The site on this extracellular metalloproteinase from Agaricomycetes poses a problem of mixed chemistry. Its helices and loops present aromatic rings and leucines, which favor burial away from water, next to glutamates, asparagines and a histidine, which are costly to bury without polar partners. A binder has to accommodate both with one surface.

The target sequence is: MELTVGSEAIGEVWANILHNVYAKLVGSHGFASDAFTNPNSSAGNVVFLRLFYDALLLQPCNPTMVQARAAWIQADASRYKGKHKCTLWKAFASRGLGSGAVSGTYKDSTTVPSGC

The starting design, a helical minibinder of 80 residues, is: SKKEEYERKLRRLEESYDELLDIIDRAIEMLEKKIEEAAGNPEKVKSIRNQIRTLRKFKKQVRKDKRKDIRALRRAIRAA

This is the structural model for those sequences.
């Protein structure tokens, strides 16, 4: 059975992961009160906003959590030259994404790429 | 001052949660517009509705965390 972020159980897990991503980006890069009118700011909430919209456009219909994660990593690579790669991976890994629940993917739910 | 530190943390926490909730709301609005554009394609509409459902669950979890964290911090302020 393919586990997608649209399902009730997986959707709740995915929502928790995204909240953690938001918190880690804000913790690392700060908060800007003008996020919706200052899209080029390096503040964590601005970065989250831009990556959130980019990932929605990149991910396939009914993505698995691994596919949705890949869209976030690709969005960061494209928009920010991978600047937030380690923050994103740490956020995903801390919530167990990449566990054996999704077939054919990395098993490293607690591991981040080298250099992180 | 410990109390002053907690009060600054409370203000920052409220702002951070409110911004995240606003981001989620705007994403839902964007997807609702995409449903209108996709009106002739039931499978696309179903996919977009699933995405909106996920975002509503995200919003609900954020609201729950906001209430919990604010209560805890207000207790800490009263105890300081």
């Amino acid at each position: 059975m393919e586990l997608t972020v649209g399902s009730e159980a997986i959707g709740e897990v995915w929502a928790n992961i995204l909240h953690n991503v938001y918190a880690k980006l804000v913790g690392s890069h700060g908060f800007a009160s003008d996020a919706f009118t200052n899209p080029n700011s390096s503040a964590g909430n601005v970065v989250f906003l831009r990556l959130f919209y980019d990932a929605l456009l990149l991910q396939p219909c009914n993505p698995t959590m691994v596919q949705a994660r890949a869209a976030w990593i690709q969005a960061d690579a494209s928009r920010y030259k991978g600047k937030h790669k380690c923050t994103l991976w740490k956020a995903f890994a801390s919530r167990g994404l990449g566990s054996g629940a999704v077939s054919g993917t990395y098993k490293d739910s607690t591991t981040v790429p080298s250099g992180c | 001052s410990k109390k002053e530190e907690y009060e600054r943390k409370l203000r920052r926490l409220e702002e951070s949660y409110d911004e995240l909730l606003d981001i989620i709301d705007r994403a839902i609005e964007m997807l609702e517009k995409k449903i209108e554009e996709a009106a002739g394609n039931p499978e696309k509409v179903k996919s977009i509705r699933n995405q909106i459902r996920t975002l509503r669950k995200f919003k609900k979890q954020v609201r729950k965390d906001k209430r919990k964290d604010i209560r805890a911090l207000r207790r800490a302020i009263r105890a300081a």

All structures and changes in binding described here come from computer prediction, and none from experiment. Mutations always refer to the binder, and each variant is built on the running best. That is initially the starting design, which has no reliable modelled placement on the target, so its residues cannot be assigned contacts.

The first variant pairs Ile23Lys with Lys34Glu, both in the first helix. Predicted binding is essentially unchanged, and neither is kept. The placement remains uncertain, so this says little about whether position 23 tolerates a charge.

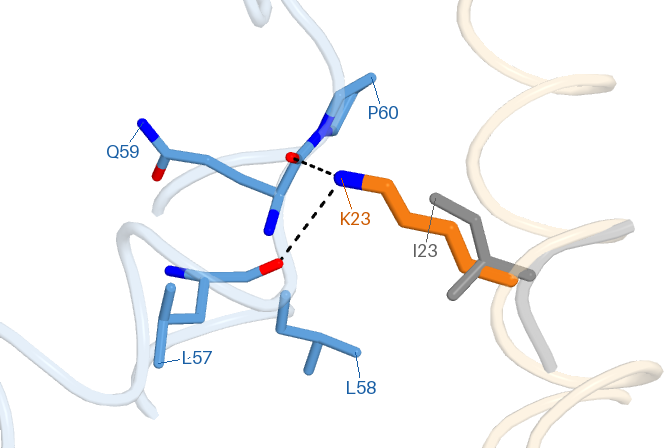
Ile23Lys, with the old binder laid onto the new pose, shows the old side chain in gray, the new one in orange, and target Leu57, Leu58, Gln59 and Pro60 in blue. Dashes in these pictures mark polar contacts in a single prediction; a bond that most other predictions lack is treated as absent in the text.

Ile23Leu moves a branch point in the same side chain, while Asn50Asp adds a negative charge to the second helix. The modelled interaction gets weaker, with no dependable contacts to say why.

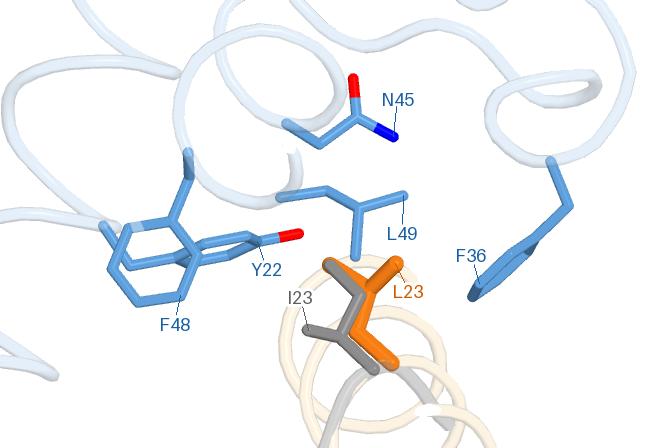
Ile23Leu is shown with target Tyr22, Phe36, Asn45, Phe48 and Leu49.

Glu19Lys reverses a charge on the first helix, and Ser47Ile makes a spot on the second hydrophobic. The pair is predicted to weaken binding, and either mutation could be responsible.

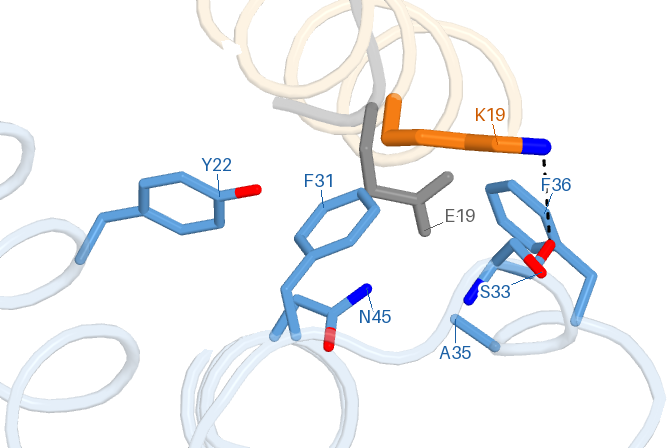
Glu19Lys appears beside target Tyr22, Phe31, Phe36 and Asn45.

Glu15Ser and Leu20Glu together move an acid along the first helix. Predicted binding weakens. Losing a hydrophobic leucine is a plausible cost, but there is no settled pose to confirm it.

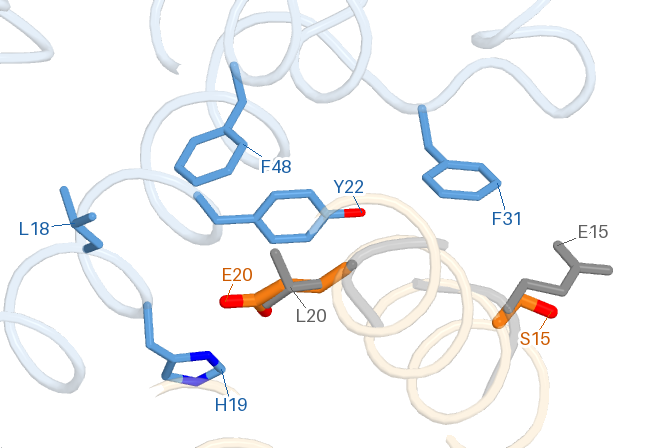
Leu20Glu and Glu15Ser are drawn with target Leu18, His19, Tyr22, Phe31 and Phe48.

Arg26Leu, alone, replaces a long cationic side chain on the first helix with a shorter nonpolar one. This is predicted to weaken binding. Arginine's reach or polar tip may matter, although the binder's position is still unresolved.

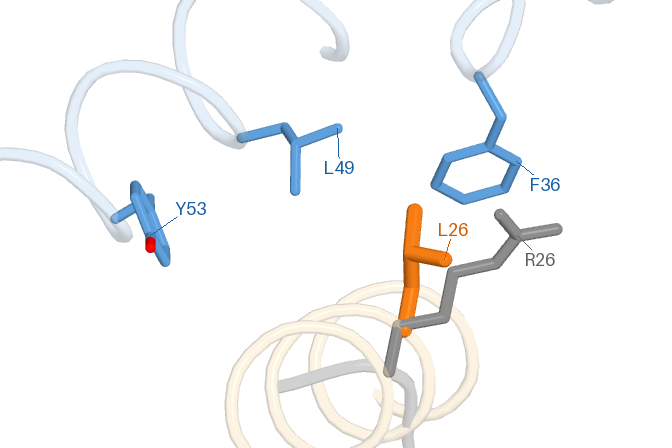
Arg26Leu is shown near target Phe36, Leu49 and Tyr53.

Arg12Trp and Glu19Gln exchange two charges on the first helix for an aromatic ring and an amide. The modelled interaction is weaker, for reasons the uncertain structure does not reveal.

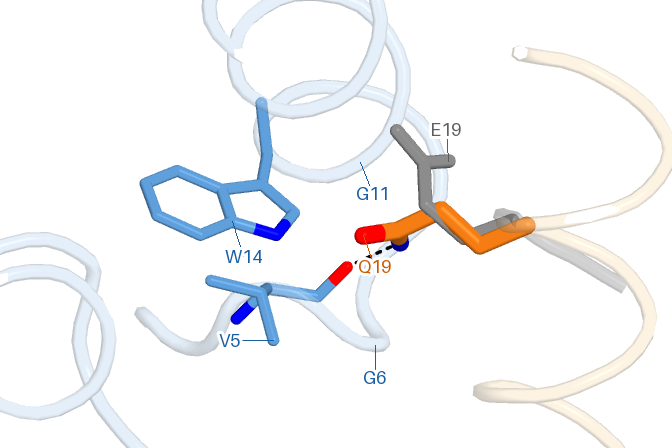
Glu19Gln, with the old binder laid onto the new pose, appears with target Val5, Gly6, Gly11 and Trp14.

Ala27Val adds a little bulk to the first helix. It makes no appreciable difference to predicted binding and yields no definite pose, so the starting design remains the running best.

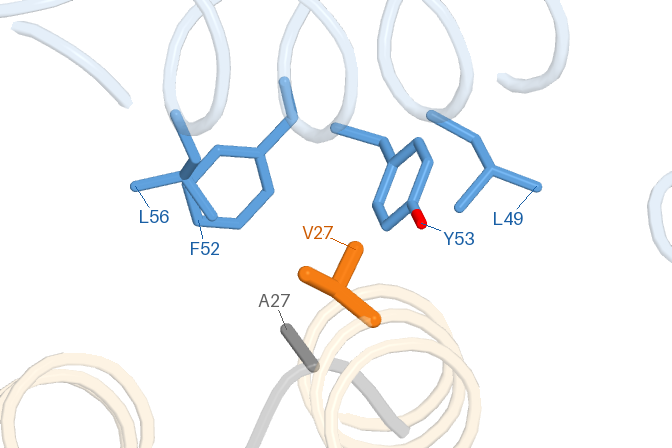
Ala27Val is drawn with target Leu49, Phe52, Tyr53 and Leu56.

Lys64Arg exchanges one positive side chain for another on the second helix. It is predicted to strengthen binding greatly, and the variant becomes the running best. The binder now takes a well-defined position, yet Arg64 makes no consistent contact with the target, so direct contacts do not explain the gain.

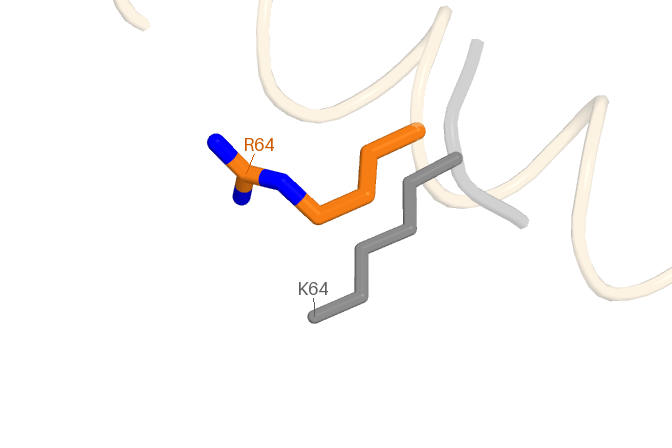
Lys64Arg is shown with no target residue close enough to draw.

With Arg64 in place, the next variant combines Asp22Phe and Gln51Ile. Asp22 rests against target Phe36, while Gln51, on the second helix, grazes target Leu56 and Gln59. The modelled interaction gets much weaker, and the defined pose is lost. Adding hydrophobic groups near hydrophobic target residues is apparently not enough, perhaps because their shapes fit poorly.

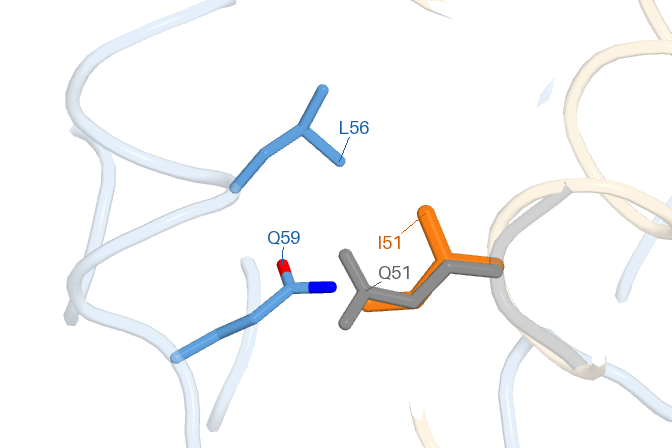
Gln51Ile, with the variant laid onto the earlier design's pose, appears beside target Leu56 and Gln59.

Glu19Lys comes with Ile24Val. Glu19 lies against target Phe31 and Phe36, and Ile24 just reaches target Phe52. Predicted binding weakens sharply, and the binder can no longer be placed reliably. Both variants containing Lys19 fare worse, which suggests that a positive charge is unwelcome there, though neither isolates it.

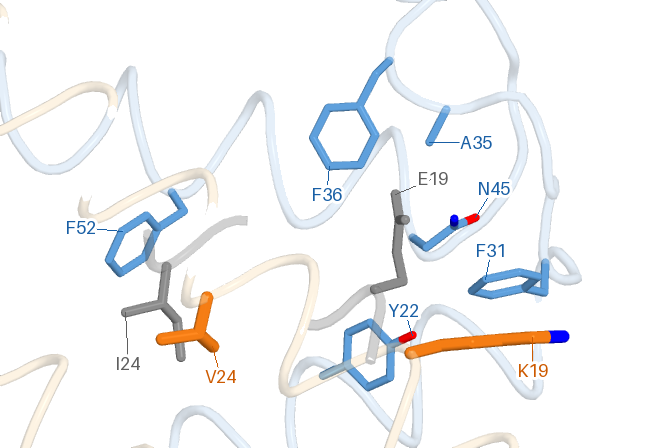
Glu19Lys and Ile24Val are shown with target Tyr22, Phe31, Phe36, Asn45 and Phe52.

Glu19Asp shortens the acid lying against target Phe31 and Phe36, and Leu55Lys replaces a second-helix leucine that contacts target Phe52 and Leu56. The modelled interaction gets stronger, and both mutations join the running best. Asp19 hydrogen bonds to target Tyr22 and Asn45 while still touching Phe31, so the shorter side chain may position its carboxylate better. Lys55 keeps the leucine's partners, probably through its hydrocarbon stem. Elsewhere, binder Leu20 gains contact with target His19, while binder Lys34 and Thr54 part from target Leu57 and Val5, respectively. The hydrogen bonds are an attractive explanation, but the credit belongs to the pair.

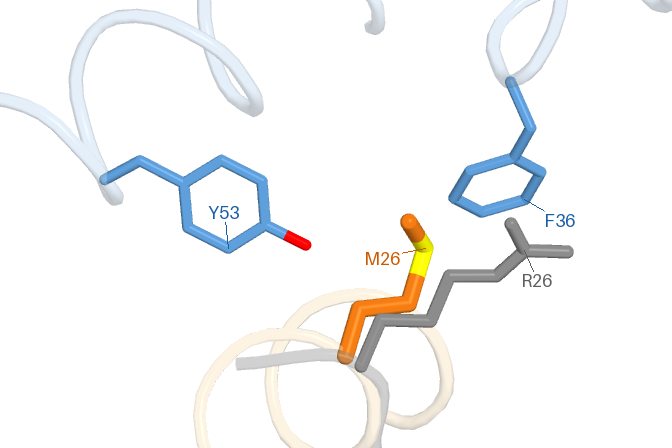
Arg26Met is drawn with target Phe36 and Tyr53.

Arg26Met belongs just before that step, on the running best that carries only Lys64Arg, where Arg26 leans on target Phe36. It is predicted to weaken binding greatly, leaves no dependable pose and is not kept. Methionine offers length without charge, so, as with leucine, the missing guanidinium group is the likely cost. The design carried forward is the one with Lys64Arg, Glu19Asp and Leu55Lys.

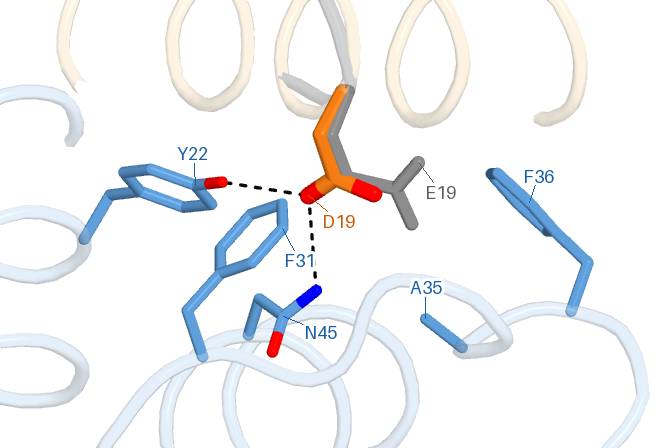
Glu19Asp appears with target Tyr22, Phe31, Ala35, Phe36 and Asn45.

Leu31Ser and Gln61Ala shrink one side chain on each helix. Leu31 has no lasting target contact, whereas Gln61 hydrogen bonds to the backbone of target Glu12. Together they are predicted to strengthen binding greatly, and both are carried forward. Ser31 only brushes target Tyr53, and Ala61 lightly touches target Gly11, Glu12 and Ala15, but the whole binder shifts. Binder Ser16 trades its backbone hydrogen bond with target Tyr22 for a hydrogen bond to target His19, binder Asp19 and Ile23 settle against target Tyr22, and binder Glu15 and Ser16 leave target Phe31. Smaller side chains may let the helices seat better, though the two contributions cannot be separated.

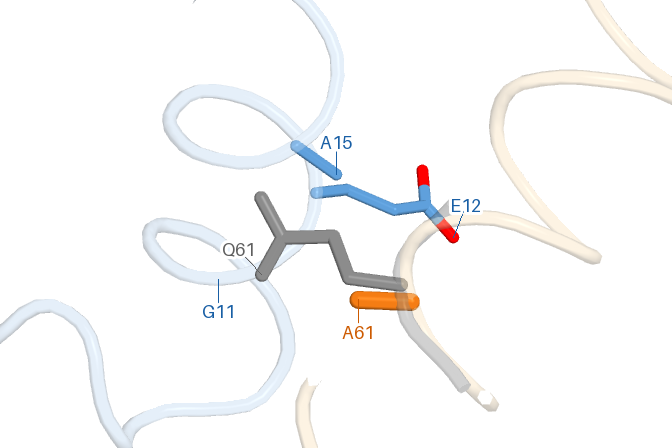
Gln61Ala, with the old binder laid onto the new pose, is shown beside target Gly11, Glu12 and Ala15.

Tyr17Phe and Arg26Met are then combined on the first helix. Tyr17 lies against target His19, and Arg26 now hydrogen bonds to the backbone of target Phe36 while contacting that residue and Leu49. The modelled interaction becomes far weaker, and the placement turns uncertain. Methionine cannot donate that hydrogen bond, and its effect alone could account for the loss.

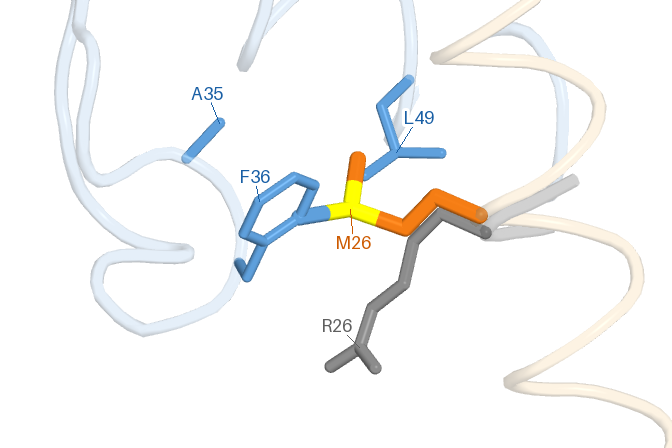
Arg26Met is shown with target Ala35, Phe36 and Leu49.

Another variant joins Tyr17Phe, at the contact with target His19, to Gln51Lys, where the glutamine rests on target Leu57. Predicted binding falls steeply, with no clear pose. Since Arg26 is intact, the lost hydroxyl, the new charge beside a leucine, or both are presumably costly.

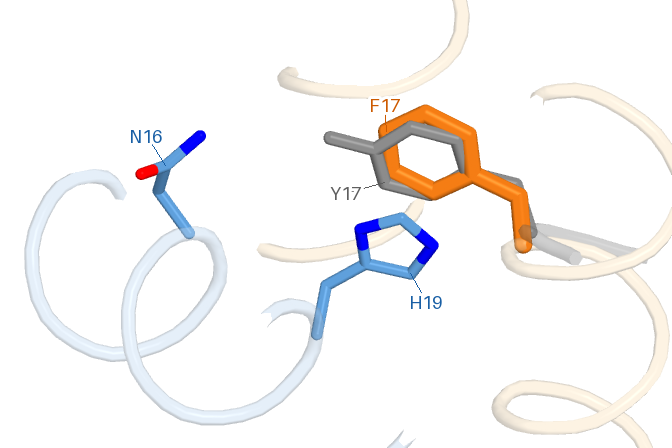
Tyr17Phe, with the variant laid onto the earlier design's pose, appears with target Asn16 and His19.

Arg26Met with Gln51Lys alters the residue meeting target Phe36 and Leu49 and the one meeting target Leu57. This is predicted to weaken binding greatly, and the pose is again undefined. Because Arg26Met is harmful alone in an earlier design, the result cannot establish a cost for Lys51.

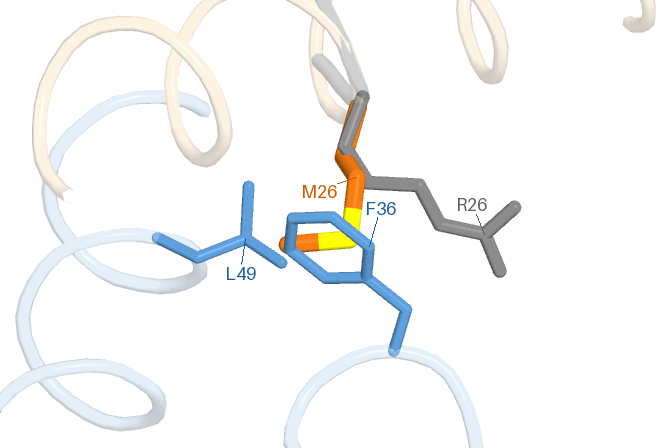
Arg26Met, with the variant laid onto the earlier design's pose, is drawn beside target Phe36 and Leu49.

Asp65Ala removes a second-helix carboxylate from a residue that contacts target Ala15 and Asn16 and hydrogen bonds to the latter. The modelled interaction gets much weaker. Ala65 only skims target Glu12, Ala15 and Asn16, and binder Met30 loses contact with target Leu49. Binder Tyr17 picks up a hydrogen bond to target Asn16, but this seems a poor substitute for the aspartate's bonding and packing.

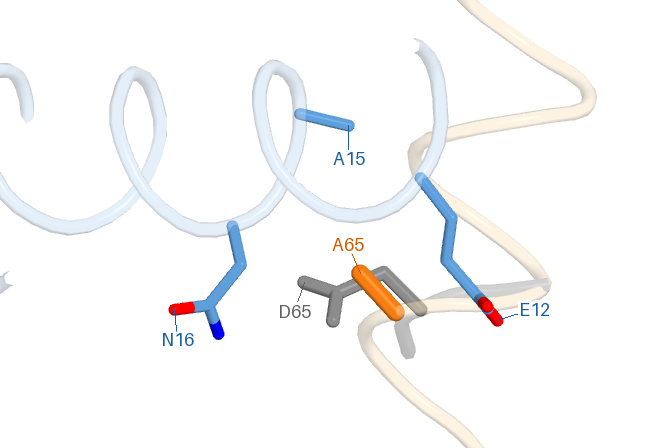
Asp65Ala is shown with target Glu12, Ala15 and Asn16.

Ala27Leu enlarges a side chain that sits against target Phe52. Binding is predicted to be far weaker, and no reliable pose remains. Leucine probably crowds a close fit. The smaller valine is neutral here, but in a design with no defined fit to disturb.

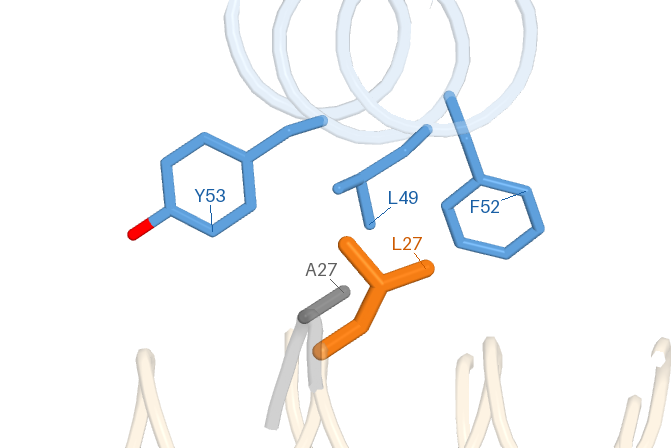
Ala27Leu appears with target Leu49, Phe52 and Tyr53.

The best design overall carries Glu19Asp, Leu31Ser, Leu55Lys, Gln61Ala and Lys64Arg. Its interface is confidently modelled, and it is predicted to bind far more strongly than the starting design. Its sequence is: SKKEEYERKLRRLEESYDDLLDIIDRAIEMSEKKIEEAAGNPEKVKSIRNQIRTKRKFKKAVRRDKRKDIRALRRAIRAA

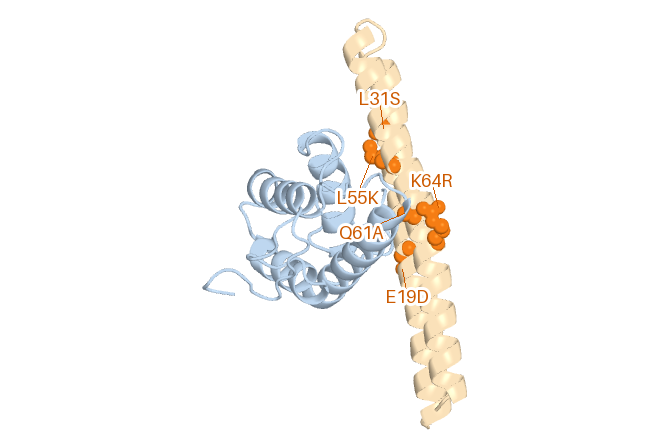
The whole final complex shows the target in pale blue and the binder in pale orange, with side chains that differ from the start as orange spheres.

The predictions favor a hydrophobic center with well-placed polar groups around it. Binder Leu20, Ile23, Ile24, Ala27 and Met30 together cover target Phe48, Leu49, Phe52 and Tyr53. Binder Phe58, never mutated, meets target Trp14, Ala15, Leu18 and Phe52, and Lys55 lies along target Phe52, Tyr53 and Leu56. Position 27 appears to need a small side chain, and small residues at 31 and 61 are favored as a pair.

Around that center, the favored binder has arginine at 26 to reach the backbone of target Phe36, aspartate at 65 for target Asn16, and a short acid at 19 beside target Tyr22 and Phe31. Binder Ser16 and Tyr17 engage target His19, and in the final pose binder Arg64 and Lys68 form salt bridges with target Glu12. The clearest things to avoid are nonpolar replacements at 26, loss of the carboxylate at 65 and leucine-sized bulk at 27. Lysine at 19, phenylalanine at 17 and replacements for Gln51 also look unfavorable, though that evidence comes only from paired mutations.